The target is a CarD-like/TRCF RNAP-interacting domain-containing protein from a Bacillota bacterium.

Target sequence: MFKVGDLVLYGCNGVCKINDITAIEFDKSSKKRLYYVLKPVYQECTISTPVEHNQIPMRPIITLEEAEHIISKIPHVKAEMYHSSVLRELTEHYDVFMNTYECKELMELCMSIYNKRQILQEENKKLGATDERYLKQAEDLLFGELAIVFGVQPSEVPALISNRLQEDWQNFCS

Starting minibinder: SFNPALSVKIYKAHNLADDIEEIEEKVEKGEATKKDLKKLKRILKEFPIVAKQVNEELEREKRAQ

Folding the sequences together gives this model.
Amino acid sequence: MFKVGDLVLYGCNGVCKINDITAIEFDKSSKKRLYYVLKPVYQECTISTPVEHNQIPMRPIITLEEAEHIISKIPHVKAEMYHSSVLRELTEHYDVFMNTYECKELMELCMSIYNKRQILQEENKKLGATDERYLKQAEDLLFGELAIVFGVQPSEVPALISNRLQEDWQNFCS
Amino acid sequence: SFNPALSVKIYKAHNLADDIEEIEEKVEKGEATKKDLKKLKRILKEFPIVAKQVNEELEREKRAQ
């Protein structure tokens, strides 16, 4: 059970702060249910969600150690591009990664789509609209969480990752 | 700033190096298949090209500072 002040990843809403835990009674014949009152860090809204039997994934944000580990593994991820001309097959493939809401899976999805973009550019082609939508969503969730863990703005996360990749490469070559 | 093209090339270079190491280990154990050897021949040609591109781009970024 999370506590007031905890930071959690709550589905597509990204990182939220638990602002309150309150009991709600919807009718006189049922017992009260506990609800988390969530404030998304990057949105101007409030979300109430049940403490128990919640259908939307909720987890604590990752630790600094976990974030460093994920970044260190980026060069070794086997994130192959995927394409299907059948839209449902494409979205189902991407949803496997996206709907985990786990940093590792979101990072693999981003790397897969970056790889696809590179391959398409070599053929003078561009990413499709579905590819762009999933990449944007995955980046927002991943960079949003990492930004909080590292104490930076989301816009600074890509440069942080790029610098780590360049350092790793230089160490690999020495 | 974030350079996704360079980051993808670094990622690709590392993946090629990992694949080379994996297949070479299979060869040492006598477990490499014909598919493994065909792949190894291809990626041994590809890896130096990608690595050179990465190193050249890193040098360009150093001079631009």

All structures and binding outcomes here come from computation, and none has been measured.

Is the F47V mutant predicted to be a stronger binder?

Result: No, it binds about as well in the model. Phe47, on the binder's second helix, only grazes the target's Phe172, and the smaller valine makes no lasting contact. There seems to be little to lose here, and the starting design remains the running best.

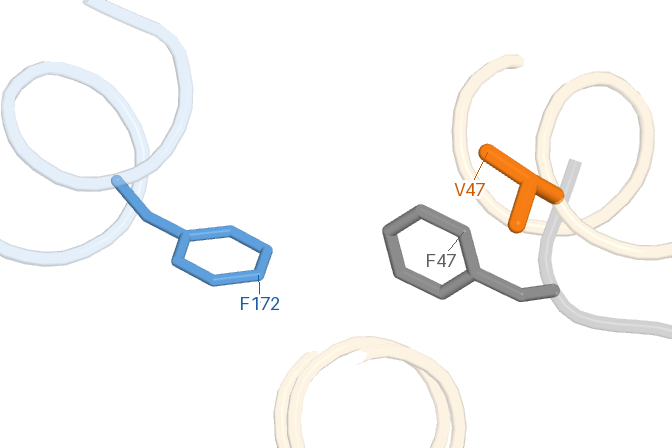
F47V near the target's Phe172, with the old side chain gray, the new one orange and target residues blue. These views use one predicted model apiece and draw its polar contacts as dashes; the description keeps to bonds found in a majority of the models.

Is H14F a predicted improvement over the running best?

Result: Yes, a large one. His14, on the binder's first helix, rests against the target's Pro75, Trp169 and Phe172 and hydrogen-bonds to Asp168. Phenylalanine gives up that bond but packs against all four residues and reaches Leu165 too. This mostly hydrophobic patch probably suits a nonpolar ring better. H14F is carried forward.

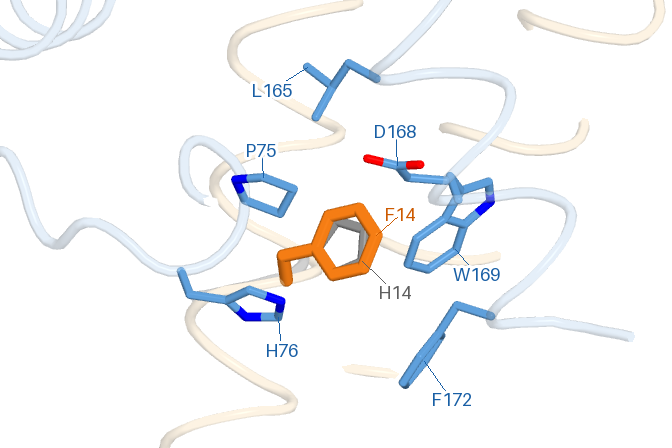
H14F among the target's Pro75, Leu165, Asp168, Trp169 and Phe172.

Is A13S/F14Y/A17D expected to bind more poorly than the running best?

Result: Yes, far more poorly. Before the replacements, the binder's Ala13 and Ala17 lie against the target's Trp169 and Phe172, flanking Phe14. The mutant has no reliable modelled placement, so its contacts cannot be read. Two hydroxyls and a charge may be too polar for this patch, but no single replacement can be blamed.

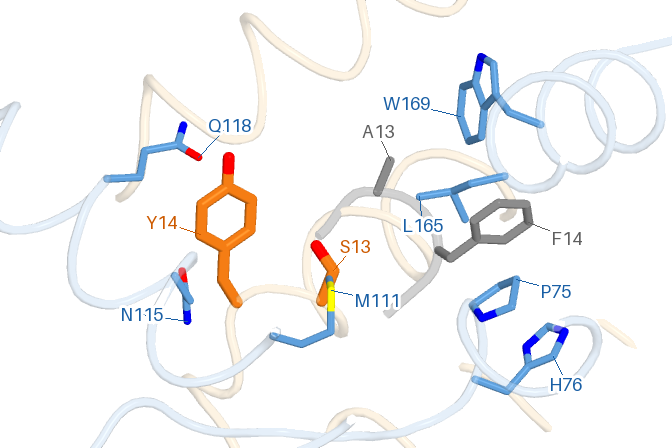
F14Y and A13S laid onto the earlier design's pose, with target residues including Pro75, Leu165 and Trp169.

Is A17S/F47V/E61Q a gain, a loss or neutral for predicted binding?

Result: A large loss. The binder's Ser17 only brushes the target's Phe172, where alanine packed. Phe47 now sits against the target's Trp169 in the running best, and valine loses that contact. Binder position 61 skims the target's Gln166 either way. Thinner cover over the two aromatic rings is a plausible cause, although F47V alone was tolerated before Phe14 arrived.

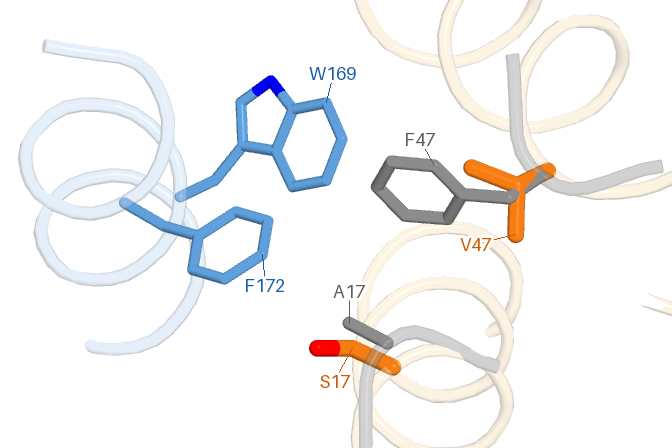
A17S and F47V beside the target's Trp169 and Phe172.

Does P4E/I10K/Y11L make a stronger binder in the model?

Result: No, a much weaker one. The binder's Ile10 packs against the target's Leu165, Gln166 and Trp169, whereas lysine hardly reaches even Gln166. Leu11 keeps only the target's Met111 from tyrosine's contacts and loses its backbone hydrogen bonds. Binder position 4 has no stable contact before or after, and the whole binder shifts. A charge at hydrophobic position 10 could be costly, but this mutant does not isolate it.

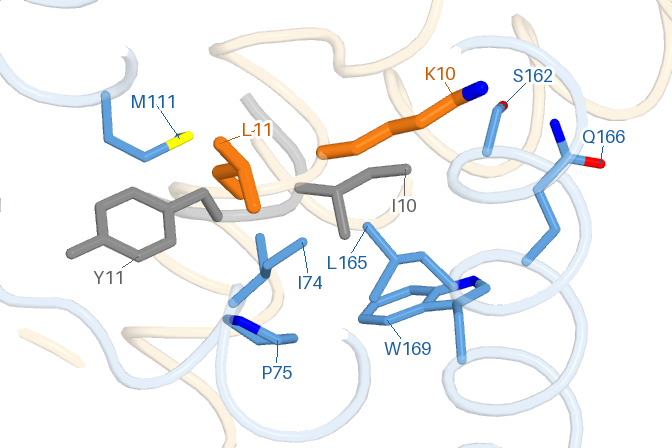
Y11L and I10K with target residues including Pro75, Met111, Leu165, Gln166 and Trp169.

Does F14I improve on the running best's predicted binding?

Result: No, it is a big step backward. Isoleucine at binder position 14 keeps the target's Pro75 and Trp169 but loses Leu165, Asp168 and Phe172. Being hydrophobic is evidently not enough. The site seems to need the reach and flat face of a ring, which even the original histidine supplied.

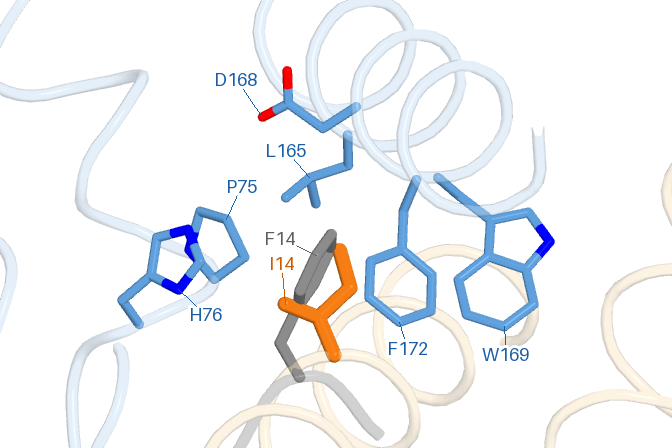
F14I among the target's Pro75, Leu165, Asp168, Trp169 and Phe172.

Would a colleague be right to expect poorer binding from A5V/Y11F/F47V?

Result: Yes, predicted binding is much poorer. The hydroxyl-free Phe11 still packs against the target's Val77 and Met111, but loses tyrosine's hydrogen bonds to the backbone of Val77, Lys78 and Ala79. The binder's Val47 drops the contact with the target's Trp169, and Val5 loses alanine's faint touch on Gln118. The binder's Ala17 also comes away from the target's Phe172. Any of these losses could contribute.

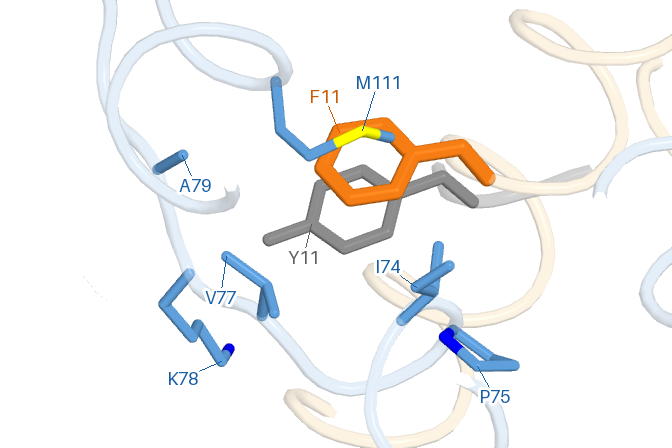
Y11F with the target's Val77, Lys78, Ala79 and Met111.

How should D19N/F47L/K62E be labelled for predicted binding: gain, loss or neutral?

Result: Loss. The binder's Asp19 forms a salt bridge with the target's Lys78, which neutral asparagine cannot keep. Leu47 fails to hold the target's Trp169 as phenylalanine did, and Glu62 loses lysine's marginal contact with Gln170. The missing charge pair and ring are the likeliest causes, in unknown proportions.

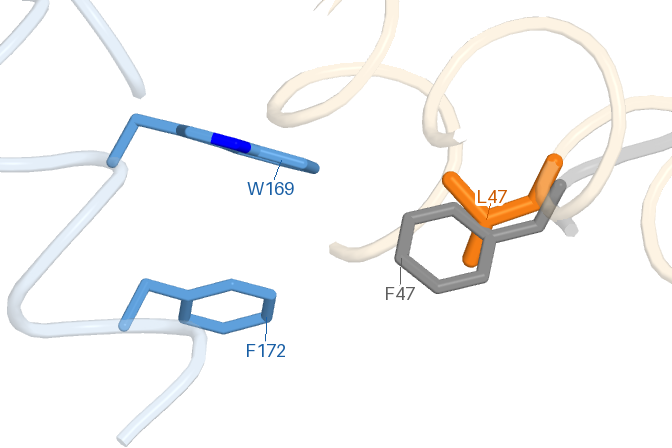
F47L beside the target's Trp169 and Phe172.

Is F2Y/D18Q/V54I expected to bind more strongly?

Result: No, it is predicted to be far weaker. In the running best, Phe2 in the binder's opening loop lies on the target's Pro158, Ala159 and Ser162. The binder's Asp18 hydrogen-bonds to the target's His76, and its Val54 packs against Trp169. All three replacements add bulk, but the mutant cannot be placed with confidence, so contacts offer no explanation.

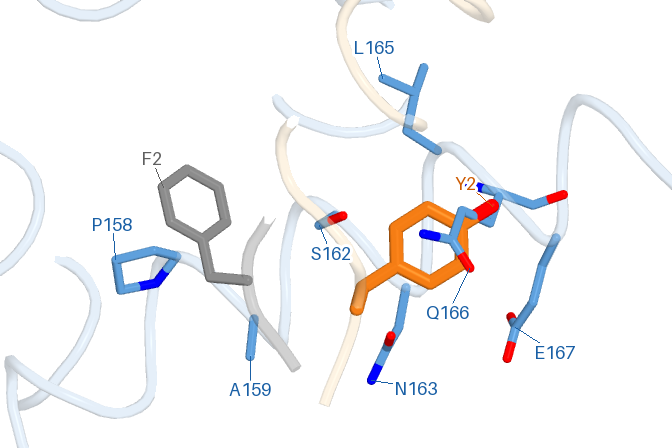
F2Y laid onto the earlier design's pose, near the target's Pro158, Ala159 and Ser162.

Is S7F an improvement in modelled binding?

Result: Yes, an improvement. Ser7, on the binder's first helix, makes a hydrogen bond to the target's Ser162. Phenylalanine trades it for packing against Tyr114, Ile161, Ser162 and Leu165, probably filling a hydrophobic space that serine left open. The binder's Phe2 also swaps the target's Ala159 for Tyr114. S7F joins H14F in the running best.

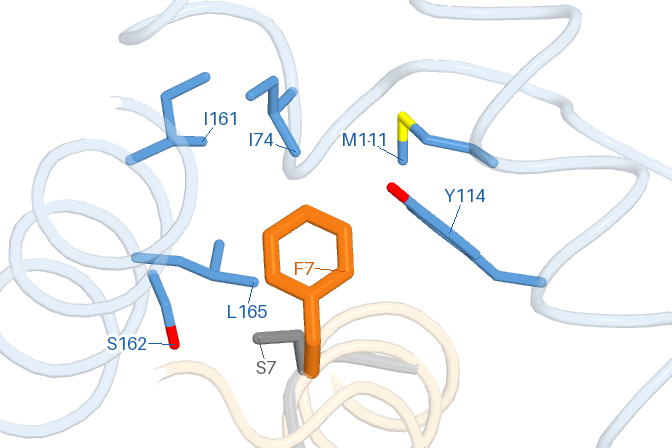
S7F with the target's Met111, Tyr114, Ile161, Ser162 and Leu165.

Does the model have P4E/V8L/Y11L binding more poorly than the running best?

Result: No, it is predicted to bind more strongly. The binder's Pro4 scarcely meets the target's Arg117, while glutamate forms a salt bridge with it and packs against Tyr114. Leu8 adds the target's Gln118 to valine's contacts with Tyr114 and Asn115. Leu11 gives up tyrosine's backbone hydrogen bonds and sits against the target's Pro75 and Met111. All three replacements are carried forward.

P4E and Y11L also appeared in the much weaker mutant containing I10K. That casts suspicion on the lysine, although Phe7 and Leu8 were absent then and may change how the pair fits.

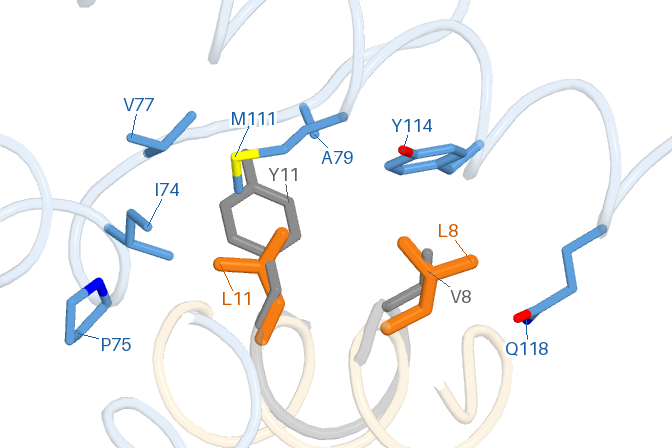
Y11L and V8L with target residues including Pro75, Met111, Tyr114 and Gln118.

Does A5M/A13Q/N15S count as a predicted gain, a loss or neither?

Result: A large loss. The binder's Asn15 hydrogen-bonds to the backbone of the target's Pro75 and Val77, and the shorter serine holds neither. Gln13 keeps alanine's contact with the target's Trp169 and adds a hydrogen bond to Gln166, while Met5 finds no steady partner. The binder shifts, perhaps because it has lost the asparagine anchor or must make room for glutamine.

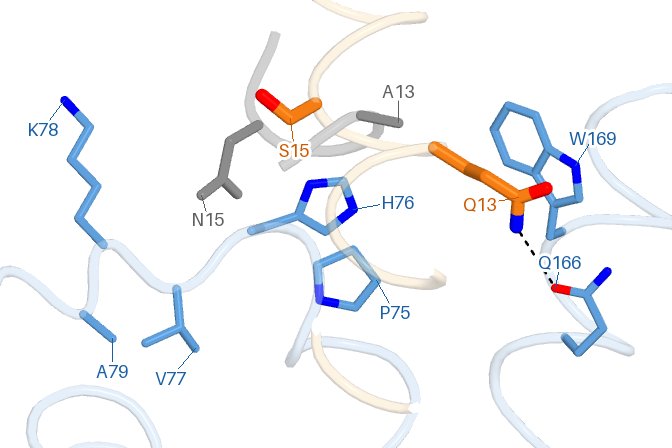
N15S and A13Q with target residues including Pro75, Val77, Gln166 and Trp169.

Is the L6F mutant a stronger binder by prediction?

Result: No, it binds about as well. The binder's Leu6 just skims the target's Gln166, and phenylalanine packs against it. A ring laid on a polar side chain presumably gains less than one tucked among hydrophobic residues. Leu6 stays.

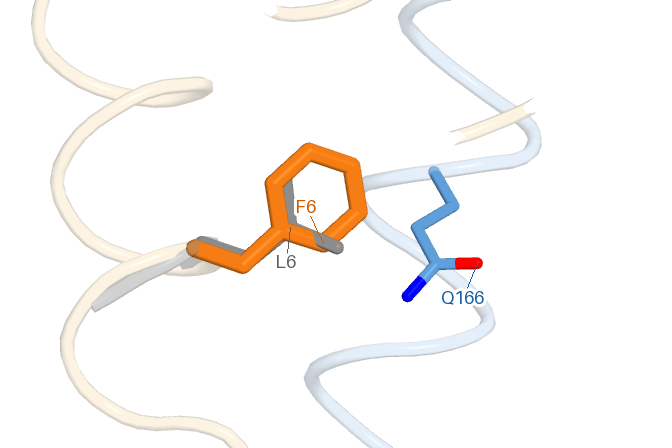
L6F beside the target's Gln166.

Is A5K expected to improve on the running best?

Result: No, it is on par in the model. Alanine and lysine at binder position 5 both make only glancing contact with the target's Gln118. The new charge finds no partner and probably points into solvent. Ala5 stays.

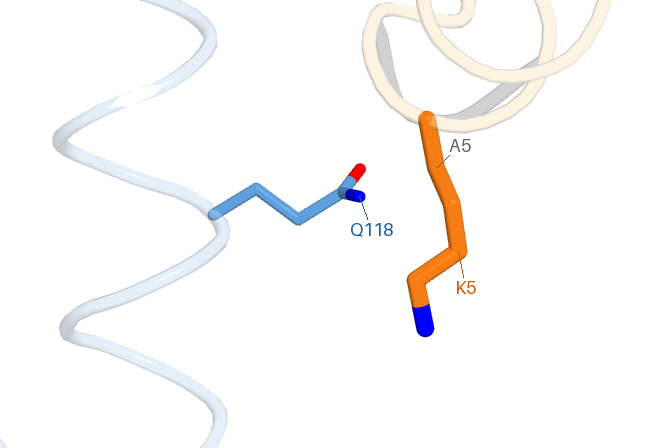
A5K beside the target's Gln118.

Is it true that L8V weakens predicted binding?

Result: No, binding is comparable. Valine restored at binder position 8 packs against the same target residues as leucine: Tyr114, Asn115 and Gln118. This suggests that the earlier three-replacement gain owed more to P4E, Y11L or both than to V8L. The running best keeps Leu8.

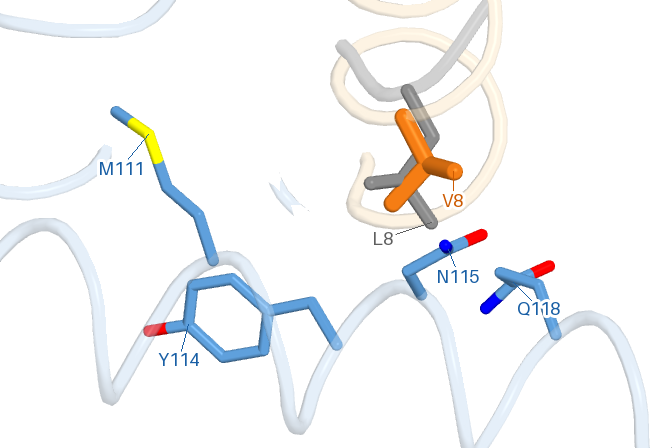
L8V with the target's Met111, Tyr114, Asn115 and Gln118.

Is F47Y/A51E/L58H a gain, a loss or neutral in the model?

Result: Loss. On the binder's second helix, Tyr47 and Glu51 still pack against the target's Trp169. His58 replaces leucine's packing on the target's Gln166 with hydrogen bonds to Gln166 and Gln170. The contacts alone do not explain the decline, though polar groups beside the tryptophan may pay a price for shedding water.

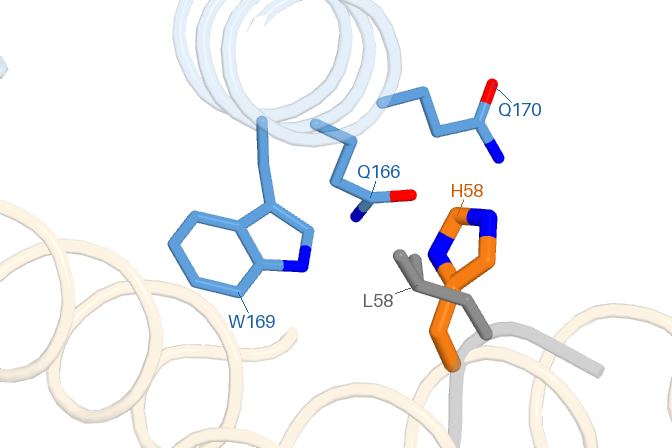
L58H with the target's Gln166, Trp169 and Gln170.

The best design overall carries P4E/S7F/V8L/Y11L/H14F. It has a confidently modelled interface and is predicted to bind far better than the starting design.

Final sequence: SFNEALFLKILKAFNLADDIEEIEEKVEKGEATKKDLKKLKRILKEFPIVAKQVNEELEREKRAQ

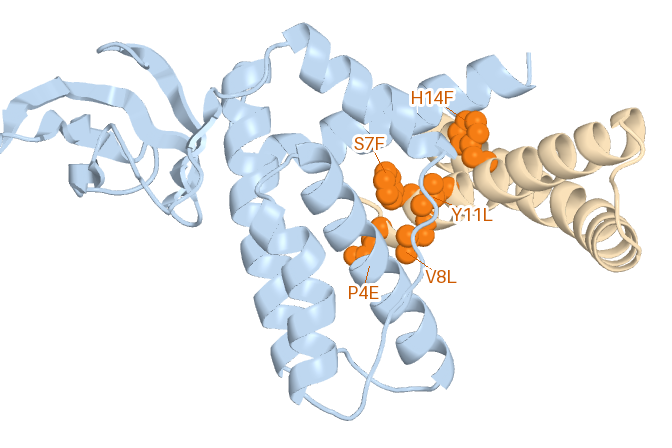
The final complex, with the target pale blue, the binder pale orange and side chains that differ from the start as orange spheres.

For this target, the predictions favor a first helix carrying phenylalanine at positions 7 and 14, the two replacements that helped on their own. Phe14 spans the target's Pro75, Leu165, Trp169 and Phe172, while Phe7 lies against Met111, Ile161 and Leu165. The favored design surrounds them with aliphatic side chains: leucine or valine at 8, isoleucine at 10, leucine at 11 and small alanines at 13 and 17. The binder's Phe47, Ala51 and Val54 complete a nonpolar cover over the target's Trp169.

Polar contacts border this core, pairing the binder's Glu4 with the target's Arg117, Asp19 with Lys78, Asp18 with His76, Asn55 with Trp169 and Asn15 with the backbone of Pro75 and Val77. Binder positions 5 and 6 look tolerant but offered no gain. The predictions argue against isoleucine in place of the ring at 14. With less certainty, because these replacements came in groups, they also discourage putting polar or charged side chains around the target's Trp169 and Phe172, or giving up the binder's Asn15, Asp19 and Phe47 contacts.